# A nanobody interface on a DUF4864 domain-containing protein

A single glutamate stands out in this binding site, the only acidic residue on a largely hydrophobic and aromatic surface of strands, helices and loops. It belongs to a DUF4864 domain-containing protein from Aliiroseovarius, the target of a 123-residue nanobody.

Target sequence: MRFPTSLLLAMALMLSPAYAQEQSIEDVISSQIDAFGAQDADKAFSYASPTIQSLFGTPEAFGMMVQNGYPMVQNPAELEYVDQITNGSYTLQRLRIQDQSGQDHWFAYEMIVIDGDWRINGVYRIGPIGLSA

Starting nanobody: QVQLVESGGGLVQAGGSLRLSCAASGRTFIRYTEGWFRQAPGKERESVAAIIIRFGIGHYADSVKGRFTISRDNSKNTVYLQMNSLKPEDTAVYYCAATDGLFFFAEDSFDYWGQGTQVTVSS

In silico complex, binder last:
């Protein structure tokens, strides 16, 4: 006996919604930037890896660091994802942020998977001079 | 504690080359970033180049791009700055600096500093 095609499709679709935890690297970074723009330090901190969370201790300390050093990530005029470079379990997402004055800033986000979710494990300012070795 | 020792500075004619070395000793960090900074007389210290150790990716100030190359010898725990096509305006004290910080940026993000090595480029 063959299963009806609609029954097999429904069984496959039941598994698809359970994968909603699979935010892409770009989704995670954009969500953290949006949280910074909303001044939601708790949410911004939740996208950080356990290592980053341990380093800064609190969402407030983390939020203050970003506010003082990276105002362009709190209120970007433009955000462009450039490329990804993988080394082992680590992925480096390079991106450009344009600030409200029109000036470009270049960043590399170090990404890891923790419990099936992408987490931000570090951010490097690479400027307009990024090169690979 | 991380200790940084620069070497390779000296006097060179314009158009010449020098290779600076930064030997690191002590604790090795997974997120180790090393940078080169320079300070000319009467000027503020400025970033020259940096390398993201995990990925082997370097980045450079516009003034040195295409002339300077940062690299790492993993077997020696040493970072090099190859300086080619040197100009009199490259004359400065060159410092290596390092951080196990995950951020971020300017010299105030670097925790460990070498003593500096003089580079003098004569015209």
């Amino acid at each position: 006996m063959r299963f009806p095609t609609s029954l097999l499709l429904a069984m496959a679709l039941m598994l698809s919604p359970a994968y909603a935890q699979e935010q892409s690297i770009e989704d995670v970074i954009s969500s953290q930037i949006d949280a910074f723009g909303a001044q939601d330090a708790d949410k911004a901190f939740s996208y950080a890896s356990p290592t980053i969370q341990s380093l800064f201790g609190t969402p407030e300390a983390f939020g203050m660091m970003v506010q003082n050093g990276y105002p362009m990530v709190q209120n970007p005029a433009e955000l462009e994802y450039v490329d990804q470079i993988t080394n082992g379990s680590y992925t480096l997402q390079r991106l450009r942020i344009q600030d409200q004055s029109g000036q470009d800033h270049w960043f590399a986000y170090e990404m890891i998977v923790i419990d099936g979710d992408w987490r931000i494990n570090g951010v490097y300012r690479i400027g307009p001079i990024g090169l690979s070795a | 504690q991380v200790q940084l020792v620069e070497s390779g500075g000296g006097l060179v004619q314009a158009g010449g080359s020098l290779r600076l070395s930064c030997a690191a000793s002590g604790r090795t960090f997974i997120r180790y970033t090393e940078g080169w900074f320079r300070q000319a007389p009467g000027k503020e210290r400025e970033s020259v180049a940096a390398i993201i150790i995990r990925f082997g990716i370097g980045h450079y100030a516009d003034s040195v791009k295409g002339r300077f190359t940062i690299s790492r010898d993993n077997s020696k725990n040493t970072v090099y700055l190859q300086m080619n096509s040197l100009k009199p305006e490259d004359t400065a004290v060159y410092y290596c600096a390092a951080t196990d910080g995950l951020f971020f940026f300017a010299e105030d993000s670097f925790d460990y500093w070498g003593q500096g090595t003089q580079v003098t480029v004569s015209s």

All structures and binding effects described here come from computation, not experiment. Residues are numbered sequentially along each chain, without an antibody numbering scheme. Each mutant is made from and compared with the template, the best design up to that point.

## Around the target's Glu110

The first mutant, I52L/R54D, alters CDR2. The binder's Ile52 rests against target Tyr124, while Arg54 forms a salt bridge with Glu110, lies along Tyr90 and hydrogen-bonds through its backbone to Asn87. Per the model, the pair probably impairs recognition of the target severely. No reliable complex emerges. An aspartate facing Glu110 would turn attraction into repulsion, although the leucine may share the blame.

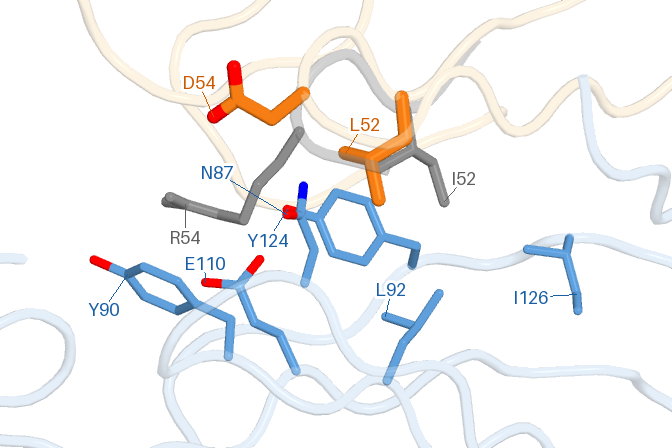
I52L/R54D laid onto the template's pose near target Asn87, Tyr90, Glu110 and Tyr124, with old side chains gray, new ones orange and target residues blue. Dashes in these pictures mark polar contacts in a single prediction; the text goes by what most predictions agree on, which may be fewer bonds.

R31I/G58T changes Arg31 in CDR1, which also pairs with Glu110 and hydrogen-bonds to target Asn121, and Gly58 in CDR2, which has no consistent partner. This mutant's predicted affinity sinks far below the template's. Its position on the target is uncertain. Isoleucine can supply neither the charge nor the hydrogen bonds of arginine, but the effect of the threonine cannot be separated out.

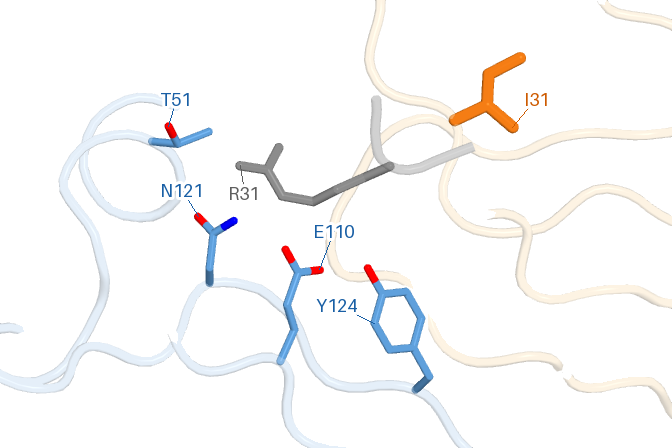
R31I beside target Thr51, Glu110, Asn121 and Tyr124.

R54H/F105Y replaces the CDR2 arginine that pairs with Glu110 and the CDR3 phenylalanine that leans on target Arg125. Given these edits, the model would expect greatly diminished binding. It finds no dependable way to dock the mutant. Histidine is shorter than arginine and mostly neutral, so the salt bridge may fail, and the added tyrosine hydroxyl could also be unwelcome.

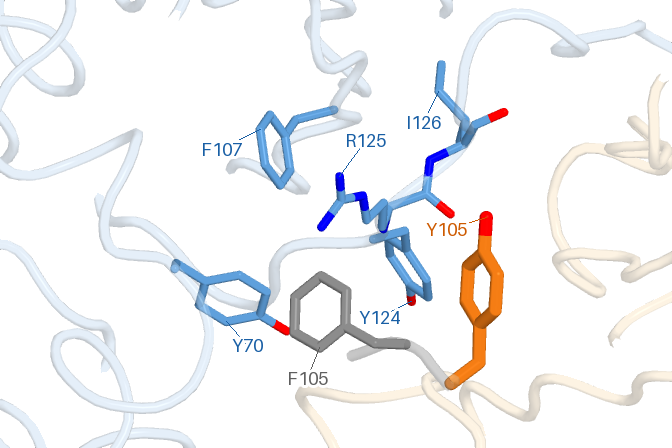
F105Y laid onto the template's pose near target Tyr70, Phe107 and Arg125.

Here R31N is examined alone, at the arginine that reaches target Glu110 and Asn121. Predicted binding is diminished by it, and the pose is again unresolved. Asparagine can still form hydrogen bonds, so polarity alone seems insufficient. Together with R31I, this suggests that the starting design depends on the charge or reach of its CDR1 arginine.

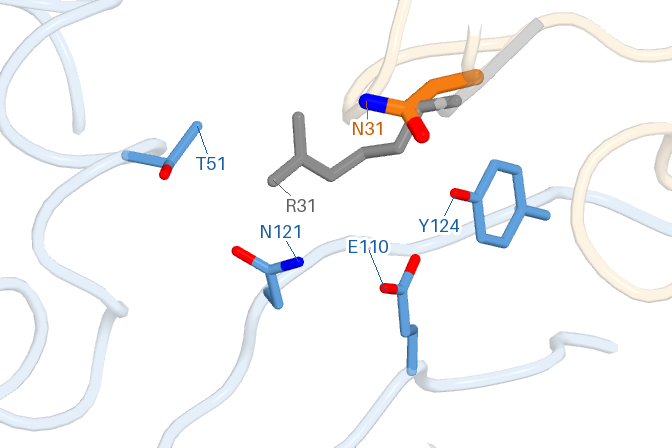
R31N beside target Thr51, Glu110, Asn121 and Tyr124.

## The helical patch and the neighbouring strands

T33I/F103I combines CDR1 Thr33, which only grazes target Tyr124, with CDR3 Phe103, which sits among target Phe56, Phe62, Met65, Tyr70 and Val123. Per the model, the pair probably enhances recognition, and it becomes the template. Ile33 now lies against Tyr124, and Ile103 meets the target's Ile52, Phe56 and Val123. Nearby, the binder's Phe105 gains Met65 and Val123, while Leu102 trades Leu55 for Thr51. Better hydrophobic cover of Tyr124 may help, as may the room that a smaller residue 103 leaves for Phe105, but neither edit is tested alone.

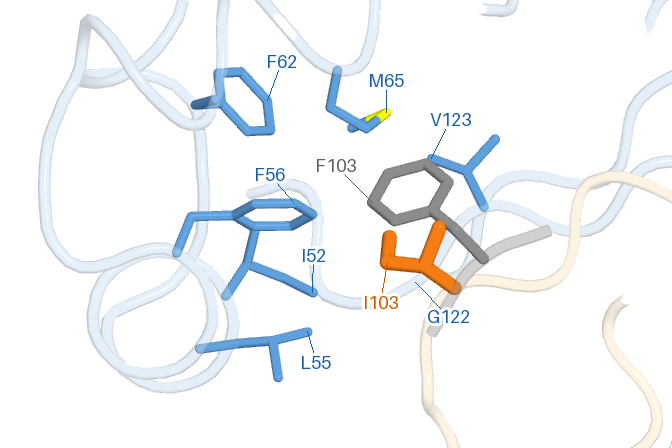
F103I among target Ile52, Phe56, Phe62, Met65 and Val123.

R54P/F55Y returns to CDR2, where Arg54 pairs with Glu110 and Phe55 spreads over target Asn87, Tyr90, Thr91, Leu92 and Glu110. The mutant's modelled affinity falls far beneath the template's. No credible binding arrangement is found. Proline removes both the charge and the backbone NH, and a hydroxyl on residue 55 may be hard to accommodate in so close a fit.

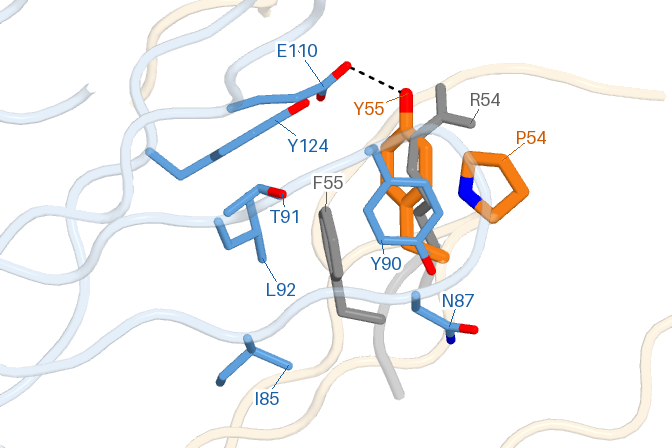
R54P/F55Y near target Asn87, Tyr90, Thr91, Leu92 and Glu110.

L102P acts on a CDR3 leucine that touches the target's Thr51 and Ile52 and makes a backbone hydrogen bond with Val123. Given this edit, the model would expect improved binding, and it is carried forward. Pro102 gives up Thr51 but keeps Ile52 and the bond to Val123. The binder's His59 also gains Leu131, and Phe105 exchanges Val123 for Gly69. Since proline adds no contact of its own, it plausibly helps by stiffening the loop in a shape suited to the target.

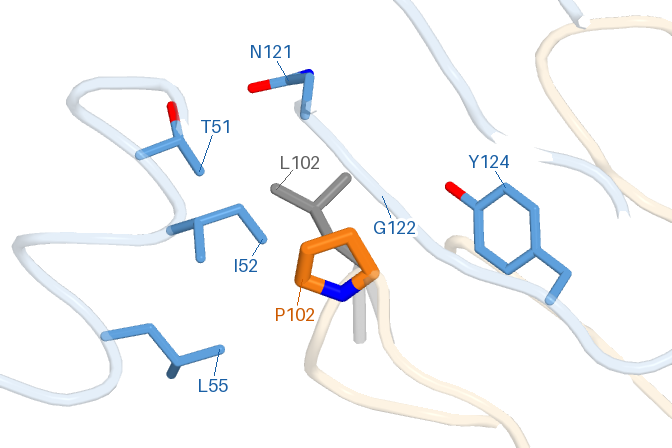
L102P beside target Thr51, Ile52 and Leu55.

Next I57V is examined, shortening a CDR2 side chain that rests on target Ile85. Predicted binding is essentially unaffected, and the template keeps Ile57. Valine still reaches Ile85, so the extra carbon of isoleucine appears to contribute little.

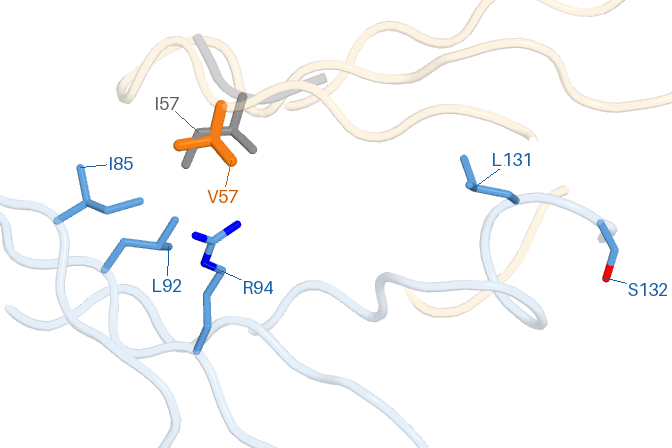
I57V near target Ile85, Leu92 and Arg94.

I103M/F105L changes Ile103, set against the target's Ile52, Phe56 and Val123, and Phe105, set against Met65, Gly69 and Tyr70. Per the model, these edits probably impair recognition. Met103 extends further, adding Phe62, Met65 and Gly122, but Leu105 merely brushes Tyr70 and Arg125, and the binder's His59 loses Leu131. The wider reach of methionine may fail to repay the loss of the aromatic ring, or may itself crowd residue 105.

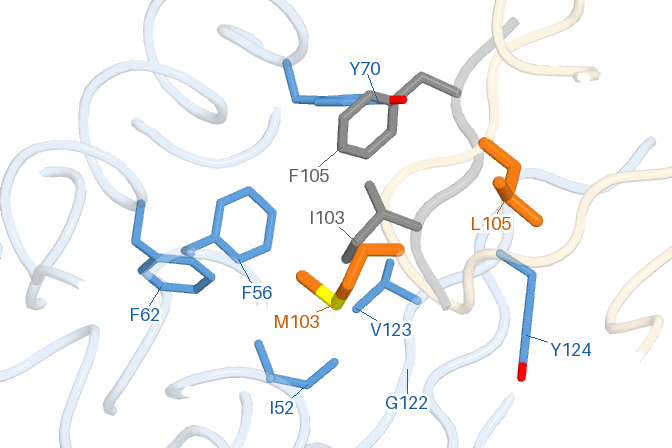
I103M/F105L among target Ile52, Phe56, Phe62, Tyr70 and Val123.

## Along the target strand from Asn121 to Arg125

Y32R/A106E alters CDR1 Tyr32, in marginal contact with target Tyr124, and CDR3 Ala106, which has no regular partner. The mutant's predicted affinity rises above the template's, and both edits are adopted. Arg32 forms a salt bridge with Glu110 and hydrogen-bonds to the Asn121 backbone and to Tyr124, much the role Arg31 plays in the starting design. Glu106 only skims Tyr70.

Elsewhere, the binder's Ile52 gains Leu92, Pro102 gains Leu55, and Phe105 swaps Gly69 for Phe107, while His59 loses Leu131. The arginine's polar network is the likelier source of the gain, though the pairing leaves this unproven.

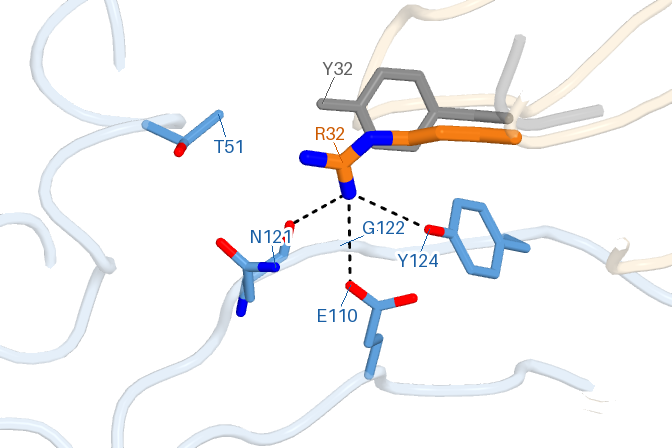
Y32R beside target Glu110, Asn121 and Tyr124.

I33V/F104G trims two binder side chains that lie on target Tyr124. Phe104 also bonds backbone to backbone with Val123 and Arg125. Given these edits, the model would expect diminished binding. Val33 stays on Tyr124, but Gly104 keeps only a faint hold on the strand, and Phe105 leaves Tyr70, Phe107 and Val123 for Ile126. Thinning the cover of Tyr124 at both positions may let CDR3 slip.

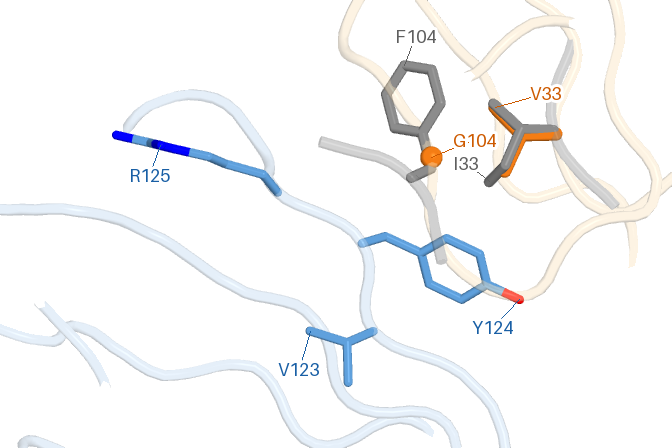
I33V/F104G against target Val123, Tyr124 and Arg125.

Here R32P/F104L is examined, replacing the arginine tied to target Glu110, Asn121 and Tyr124 and the phenylalanine paired with the strand. Predicted binding is sharply reduced. The nanobody shifts, Pro32 has no lasting contact, and Leu104 turns to Met65, Tyr70 and Val123 without the backbone bonds. The binder's Pro102 also loses its bond to Val123 and its contact with target Ile52. Arg31 returns to Glu110 and Asn121, but that salt bridge apparently cannot make up for the disrupted strand pairing.

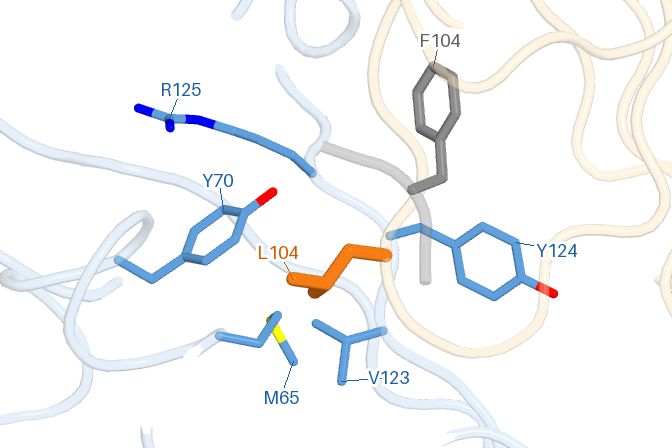
F104L among target Met65, Tyr70, Val123, Tyr124 and Arg125.

T99L/F104G joins an edit at CDR3 Thr99, which makes no consistent contact, to removal of the Phe104 ring from target Tyr124. Per the model, this probably leaves recognition intact, and the template is retained. Leu99 now meets Tyr124, and Gly104 preserves the backbone bonds to Val123 and Arg125. The ring is therefore dispensable in this setting. The contrast with I33V/F104G suggests that glycine is tolerated when other side chains, here Ile33 and Leu99, cover Tyr124.

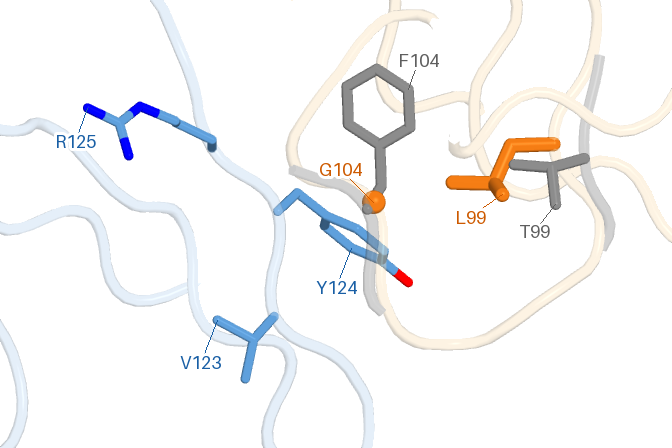
T99L/F104G against target Val123, Tyr124 and Arg125.

R54Y/F105W places large aromatics at Arg54, which engages target Asn87, Tyr90 and Glu110, and at Phe105, now nestled among Met65, Tyr70, Phe107 and Val123. The mutant's computed affinity drops far below the template's. The model cannot place it with confidence. Tyrosine cannot form the salt bridge, and tryptophan may be too bulky for its niche.

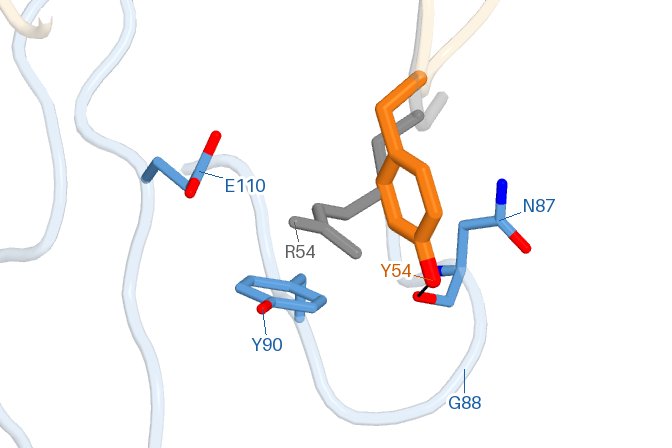
R54Y near target Asn87, Tyr90 and Glu110.

F104E/E106Y exchanges the phenylalanine on the target's Val123 to Arg125 segment and the glutamate that skims Tyr70. Given these edits, the model would expect much weaker binding. Glu104 still lies on Tyr124 and bonds to Val123 but loses the backbone bond to Arg125, whose side is now met by Tyr106. Ile103 also leaves Val123. A charge beside this hydrophobic surface may loosen the strand pairing, although the tyrosine could contribute and the contacts do not fully explain so large a loss.

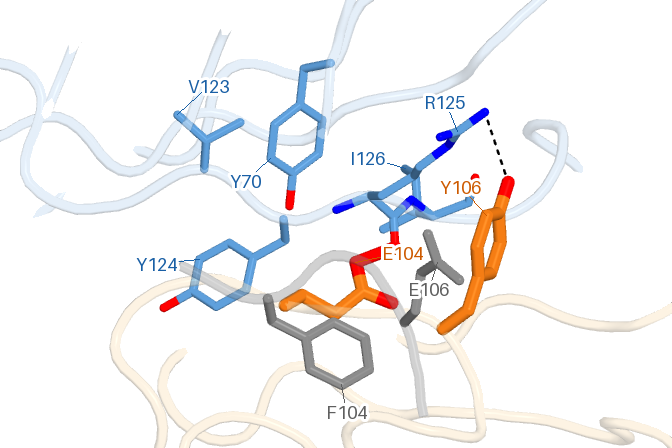
F104E/E106Y near target Tyr70, Val123, Tyr124 and Arg125.

## What the target wants from a binder

The best design carries Y32R/T33I/L102P/F103I/A106E. Its interface is modelled with confidence, and it is predicted to bind far better than the starting nanobody.

Final nanobody: QVQLVESGGGLVQAGGSLRLSCAASGRTFIRRIEGWFRQAPGKERESVAAIIIRFGIGHYADSVKGRFTISRDNSKNTVYLQMNSLKPEDTAVYYCAATDGPIFFEEDSFDYWGQGTQVTVSS

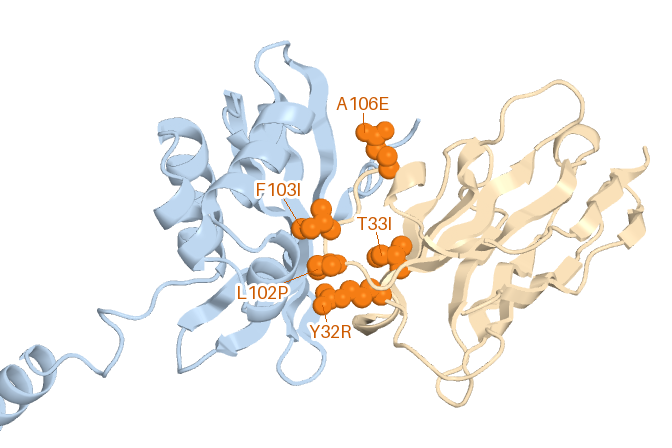
The whole final complex, with the target pale blue, the binder pale orange and side chains that differ from the start as orange spheres.

The predictions favor arginines on both sides of target Glu110, one at binder position 54 and one in CDR1, finally at position 32. Every mutant lacking Arg54 fares far worse, although each carries a second edit. On the strands, the favored design covers target Tyr124 with Ile33, Ile52 and Phe104, and sets Phe55 against Tyr90 and Leu92. Position 57 accepts either isoleucine or valine against Ile85.

In CDR3, the predictions favor backbone pairing with target Val123 and Arg125, with proline at 102, a compact branched side chain at 103 and phenylalanine at 105 facing the hydrophobic patch. At 104, preserving the backbone bonds seems to matter more than keeping the ring. The changes to avoid are neutral or acidic replacements for the arginines at Glu110, a charge at 104, thinner cover of Tyr124 and, on the evidence of paired edits only, tyrosine at 55 or leucine, tyrosine or tryptophan at 105.